The target is a bacterial DUF6883 domain-containing protein, or possibly one domain of it. Its binding site combines a helical stretch carrying a tryptophan with nearby loops and a strand, and is rich in lysine and arginine.

Target sequence: MLEYPGATTEESVRVKLDTYLLNPDHPDGKSKARWFAAALGFNRNNMDKLAKQIVFKSLEAVPAVSTPFEQKFRQMISIVGTNGRQIDIAFVWIQNDDGVTRLVTSLPTKKQRKQYV

The starting design is an 87-residue minibinder: GLSPEEKARNERLIDDLIDAMAEMLEERESMTSARAARIALRFARHSPRMARFARRVAGQPGRLSPRDFDEQLFIMVDMVDALARAQ

Predicted starting complex, target first:
């Protein structure tokens, strides 16, 4: 994947948020950036509030359908927005050869917007 | 101000818009003009822009263009913003 920056899992999250998921100027990501802003109130100016909630947990991660040469994982995380909304969001991770798990993308899903106990 | 019932209806519409935008984002690589028009029609009575968008793309064959995908999402964002301001 061309977008595996970050020496740590946490750095990979912050870079992906800044360059893609919250980047209103990214040609492929701008619609996701608009979604995060409209749904949860996140943008680059407050991205740390989202980043701290995007925590990889291997016990919550399941294999995702991906290319035949790359193993990706999907993890559902309940995210609390700056506007008080709480939405379950899928995050896609990749395990790199250096042992670091890095954020690939986010997949907002309509079917998991329930509050879970 | 809005009544509690009107606020509840607006919140449900906002939630439906947020869900529909997520549906579009999940299907981005396979989104057809026909599918996009169906999603837009869910909201057409609440937005003349959305109604015109739905009519324009309903007759188009094939994949929704990246430009039309972005336009539809941006109309939905504008609707969420307008509903939130009316609260």
């Amino acid at each position: 994947m061309l977008e595996y920056p970050g020496a740590t899992t946490e750095e990979s999250v912050r870079v992906k948020l800044d360059t893609y998921l919250l980047n209103p100027d990214h040609p492929d990501g701008k619609s996701k950036a608009r979604w995060f802003a409209a749904a949860l109130g996140f943008n680059r100016n407050n991205m740390d509030k989202l980043a701290k909630q995007i925590v990889f947990k291997s016990l919550e991660a399941v294999p995702a359908v991906s290319t035949p040469f790359e193993q990706k994982f999907r993890q559902m995380i309940s995210i609390v927005g700056t506007n008080g909304r709480q939405i379950d969001i899928a995050f896609v991770w990749i395990q790199n050869d250096d042992g670091v798990t890095r954020l690939v993308t986010s997949l907002p899903t309509k079917k998991q917007r329930k509050q879970y106990v | 101000g809005l009544s509690p019932e009107e606020k509840a209806r607006n919140e449900r519409l906002i939630d439906d818009l947020i869900d529909a935008m997520a549906e579009m984002l999940e299907e981005r690589e396979s989104m057809t003009s026909a599918r996009a028009a169906r999603i837009a029609l869910r909201f057409a009575r609440h937005s003349p822009r959305m109604a015109r968008f739905a009519r324009r793309v309903a007759g188009q064959p094939g994949r929704l263009s990246p430009r039309d995908f972005d336009e539809q999402l941006f109309i939905m964002v504008d609707m969420v913003d307008a509903l939130a301001r009316a609260q």

The binder meets the site mainly through helices 1 and 4. Each mutant is compared with the parent sequence, meaning the best design so far, and its mutations are kept only where stated. Every structure and every effect on binding described here comes from computation, not experiment.

Q: Where does I18F/L25V/R28N stand relative to the parent sequence in binding the target?

A: Far behind, by prediction. In the parent, I18 and L25 on helix 1 both lie against target W35, while the binder's loop residue R28 hydrogen-bonds to the backbone of target D28. The mutant cannot be placed reliably, and no single mutation can be blamed.

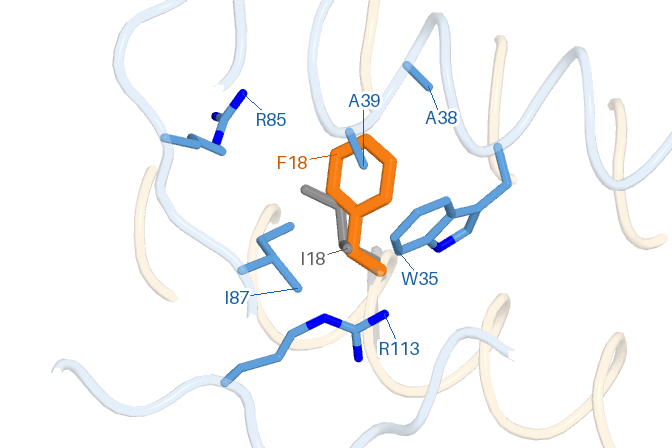
I18F overlaid on the parent's pose near target W35, A39 and R85, with the old side chain gray, the new one orange and target residues blue. Each close-up shows one of several predicted models, with close polar atoms joined by dashes; the description keeps to bonds found in a majority of the models.

Q: Would L25D disrupt binding?

A: Yes, predicted binding is severely disrupted. Binder L25 nestles against target S31, K32 and W35, whereas the mutant has no dependable pose. A short, charged side chain probably suits the tryptophan's nonpolar surface poorly.

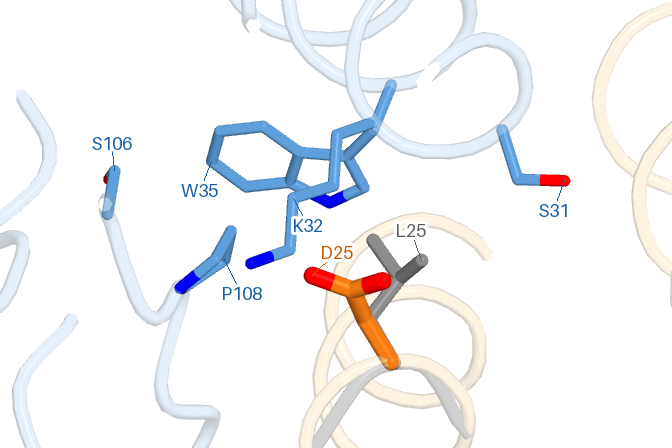
L25D overlaid on the parent's pose near target S31, K32 and W35.

Q: Does the I18W mutant bind less well than the parent sequence?

A: Yes, it is predicted to bind far less well. Binder I18 fits against target W35, A39 and R85 and makes a backbone hydrogen bond to that tryptophan. No reliable pose emerges for the mutant, perhaps because a bulky ring overfills the space.

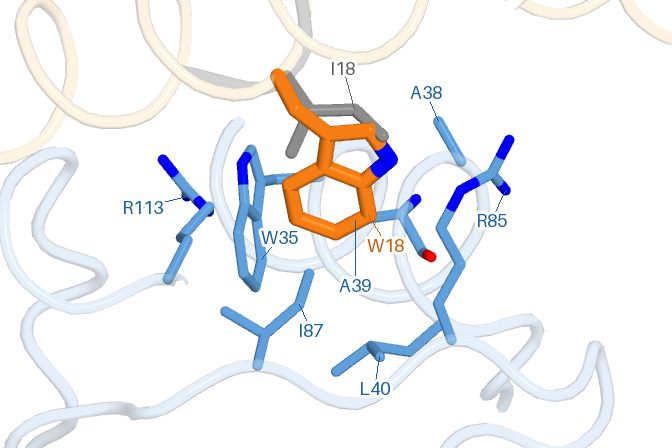
I18W overlaid on the parent's pose near target W35, A39 and R85.

Q: Could E23Q weaken the interaction?

A: Unlikely; it is expected to strengthen it. On helix 1, glutamine gives up glutamate's salt bridge to target K110 but still rests against that lysine. The contacts do not explain the gain, though a neutral amide may be easier to withdraw from water. E23Q joins the parent sequence.

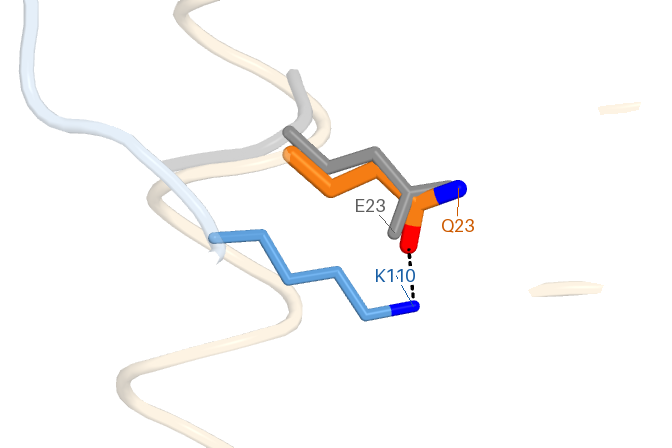
E23Q beside target K110.

Q: If we introduce I14D, should we expect the binder to improve?

A: No, expect a decline. I14 on helix 1 only grazes target R85. Aspartate forms a salt bridge with it, but binder I18 loses its contact with the same arginine. The new charge pair may be worth less than the lost packing.

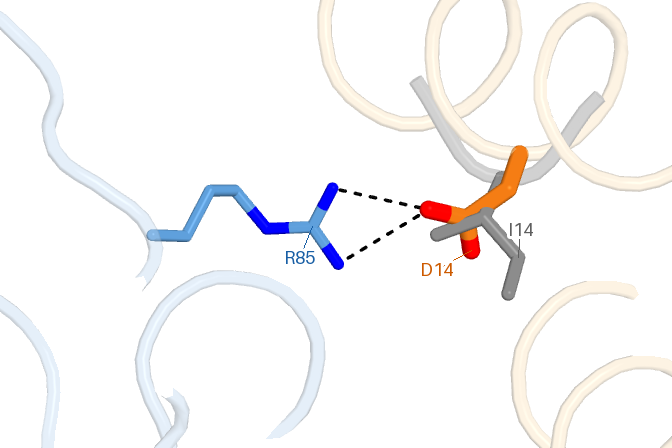
I14D beside target R85.

Q: Where does D70R stand against the parent sequence?

A: Far behind in predicted binding. D70 on helix 4 forms a salt bridge with target K30 and a hydrogen bond with target S31. Arginine loses both and puts a positive charge against the lysine, which likely repels it. Binder F74 also loses contact with that lysine.

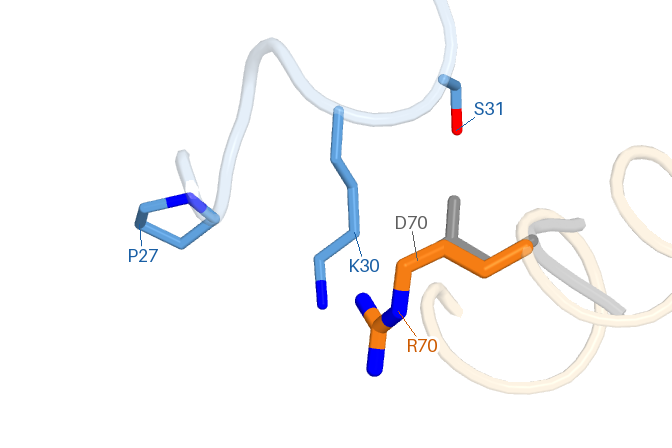
D70R near target P27, K30 and S31.

Q: Would E11D/E26K/R28S disrupt binding?

A: Yes, modelled binding falls sharply. Binder E11 forms a salt bridge with target R85, while binder E26 and R28 merely brush the target. None of their replacements holds a steady contact. Aspartate may be too short to reach the arginine, but the three effects cannot be separated.

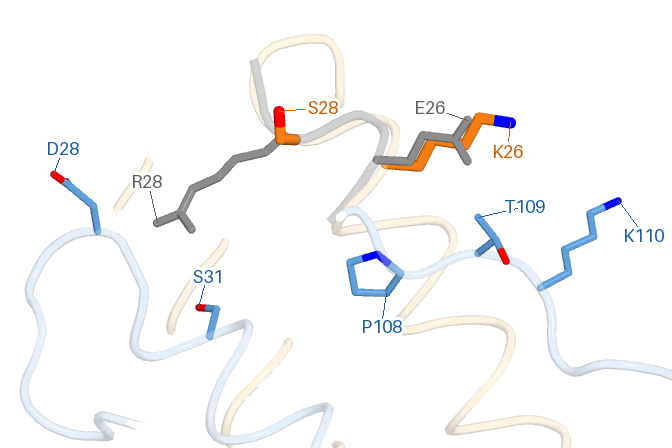
E26K and R28S near target D28, S31, P108, T109 and K110.

Q: Does the M21D mutant bind less well than the parent sequence?

A: Yes, far less well, according to the prediction. M21 on helix 1 lies against target W35, and with aspartate the binder finds no convincing placement. As at binder position 25, trading nonpolar packing for a charge beside this ring appears costly.

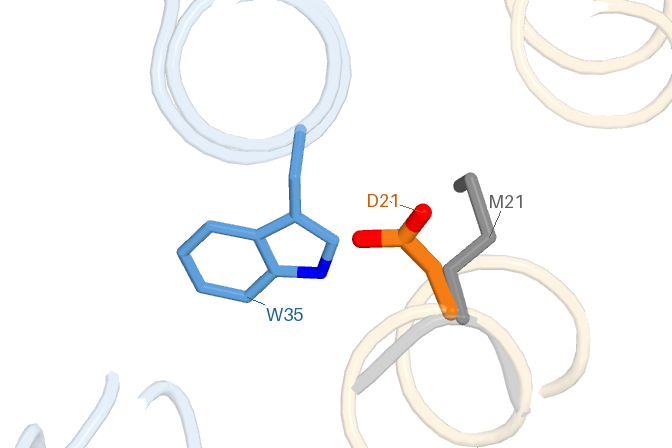
M21D overlaid on the parent's pose beside target W35.

Q: Could D70E weaken the interaction?

A: Yes, it is predicted to weaken it. Glutamate keeps the packing and salt bridge with target K30 but loses the hydrogen bond to target S31. This suggests that side-chain length matters here as well as charge.

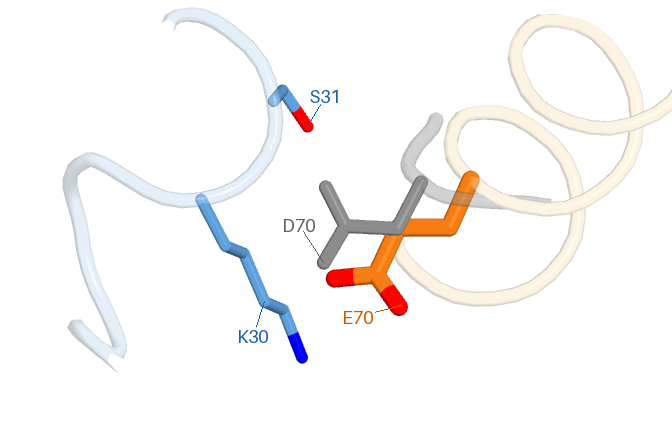
D70E near target K30 and S31.

Q: If we introduce D15S, should we expect an improvement?

A: No, expect a steep decline. D15 on helix 1 forms a salt bridge with target R85, which neutral serine cannot do. That loss is a plausible cause, although the mutant's pose is too uncertain to interpret.

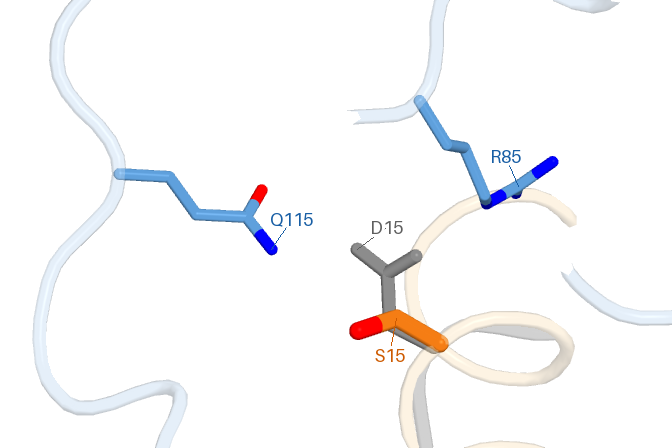
D15S overlaid on the parent's pose near target R85 and Q115.

Q: Where does L73I stand relative to the parent sequence?

A: Ahead in computed binding. Both side chains reach from helix 4 to touch target S31, so the contacts offer no clear explanation. Isoleucine branches closer to the backbone and may simply fit better. L73I is carried forward alongside E23Q.

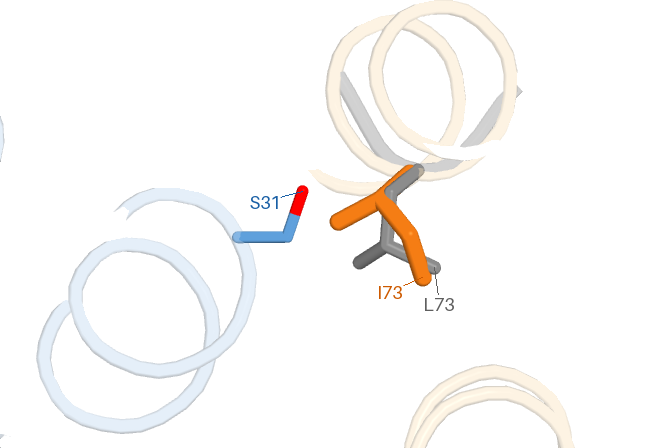
L73I beside target S31.

Q: Would L25F disrupt binding?

A: No, predicted binding looks about the same. Phenylalanine keeps leucine's contacts with target S31, K32 and W35 and adds P108, while binder F74 gains contact with target S31. However, binder A22 loses its packing with target W35, and binder D70 its packing and salt bridge with target K30. Gains and losses may cancel, and the parent keeps leucine.

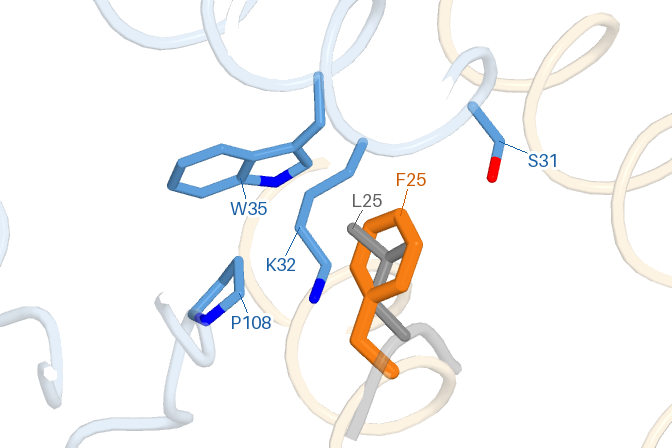
L25F among target S31, K32, W35 and P108.

Q: Does the D15F mutant bind less well than the parent sequence?

A: Yes, its predicted binding is much poorer. The salt bridge to target R85 disappears, and phenylalanine finds no lasting contact in exchange. With both a small polar residue and a large nonpolar one faring badly here, the negative charge probably matters.

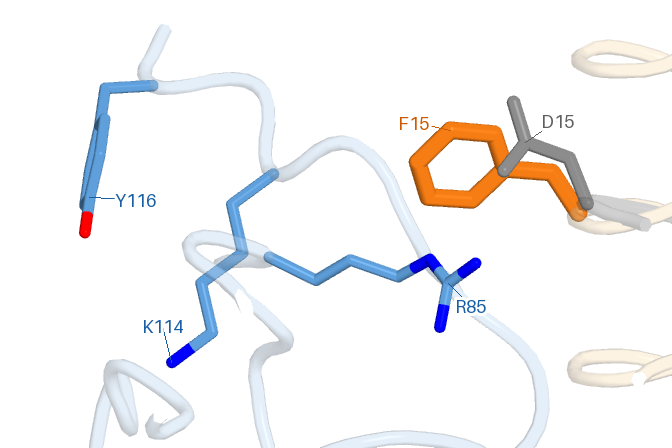
D15F near target R85, K114 and Y116.

Q: Could V80L weaken the interaction?

A: Yes, a large weakening is predicted. Either residue on helix 4 only skims target A38, so the local contacts do not explain it. Binder A22 does lose its packing against target W35, hinting that the larger leucine shifts how the helices sit.

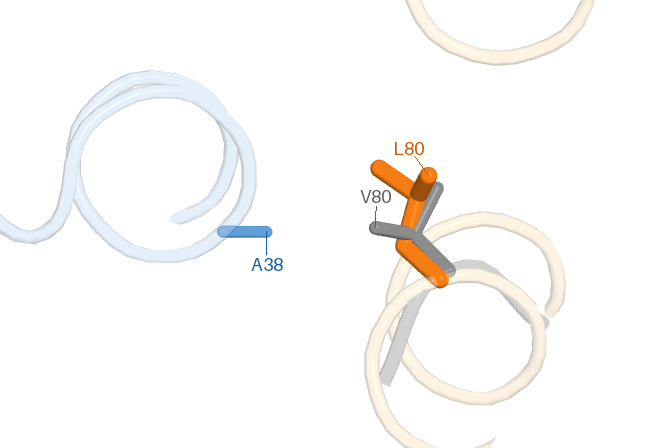
V80L beside target A38.

Q: If we introduce D19A/A58S/V77G, should we expect the binder to improve?

A: Yes, improvement is expected. Binder position 19 still touches target K110, and position 58 on helix 3 has no steady target contact either way. On helix 4, glycine exchanges valine's packing against target R34 and A38 for a backbone hydrogen bond to R34.

Elsewhere, binder D15 gains a backbone hydrogen bond to target Q112, and binder M21 and Q23 settle against target R34 and K110, respectively. Glycine may allow a closer approach, but this mutant cannot assign credit. All three mutations enter the parent sequence.

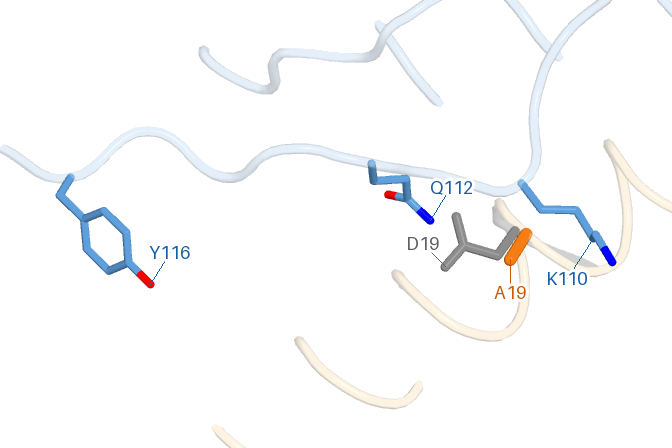
D19A near target K110, Q112 and Y116.

Q: Where does A19D/Q23E/F74E stand against the parent sequence?

A: Behind it in modelled binding, and in a different pose. In the parent, A19 and Q23 touch target K110, and F74 on helix 4 lies against target K30 and R34. Now binder D19 forms a salt bridge with target R34, binder E23 grazes that arginine, and binder E74 just reaches target K110. The added acids may together favor another arrangement on this basic surface.

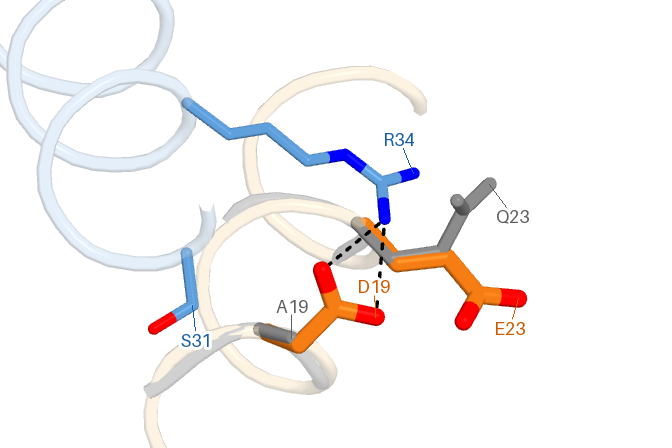
A19D and Q23E near target S31 and R34, with the parent overlaid on the mutant's pose.

Q: Would Q23R disrupt binding?

A: No, computed binding looks undisturbed. Glutamine's packing against target K110 gives way to a like charge near that lysine. The contacts do not show why this is tolerated, though water may screen the charges. The parent keeps glutamine.

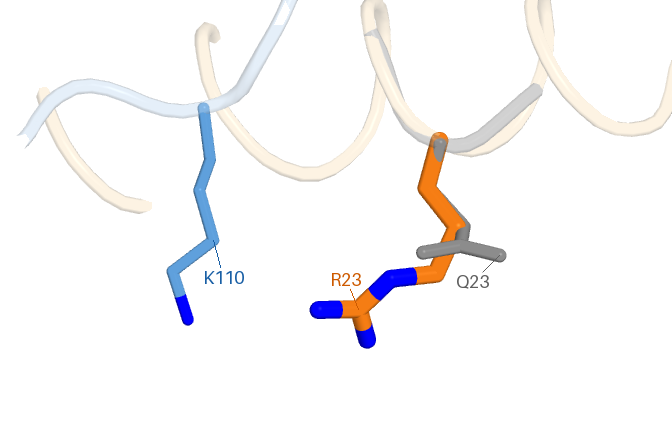
Q23R beside target K110.

Q: Does the G77L mutant bind less well than the parent sequence?

A: Yes, it is predicted to bind far less well. Leucine touches target R34 but loses glycine's backbone hydrogen bond to it. Binder E11, D15 and M21 also lose their links to target R85, Q112 and R34, respectively. Bulk here probably holds the binder away, consistent with the earlier gain when valine was among the residues replaced.

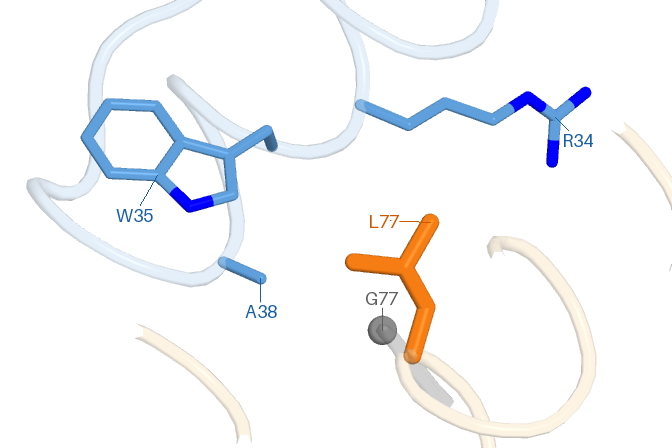
G77L near target R34, W35 and A38.

The best design overall carries D19A/E23Q/A58S/L73I/V77G. Its interface is modelled with confidence, and its predicted binding is far better than that of the starting design.

Final sequence: GLSPEEKARNERLIDDLIAAMAQMLEERESMTSARAARIALRFARHSPRMARFARRVSGQPGRLSPRDFDEQIFIMGDMVDALARAQ

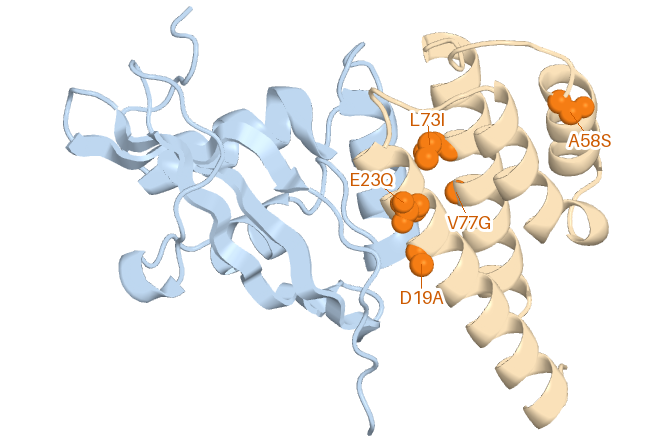
The final complex, with the target pale blue, the binder pale orange and side chains that differ from the start as orange spheres.

The predictions favor a nonpolar face on helix 1 around target W35, built from binder I18, M21, A22 and L25. Position 25 accepts phenylalanine, but tryptophan at 18 and aspartate at 21 or 25 are strongly disfavored.

Around that core, they favor precisely placed acids. In the final model, binder E11 pairs with target R85, binder D15 now with target K114, and binder D78 and D81 with target R34. Binder position 70 prefers aspartate, which engages both target K30 and S31. A salt bridge alone is no guarantee, however: binder position 14 does better with isoleucine than aspartate, and 23 with glutamine than glutamate.

On helix 4, the predictions favor a close fit, with isoleucine at 73, phenylalanine retained at 74, glycine at 77 and valine at 80. They argue against the extra bulk of leucine at either 77 or 80.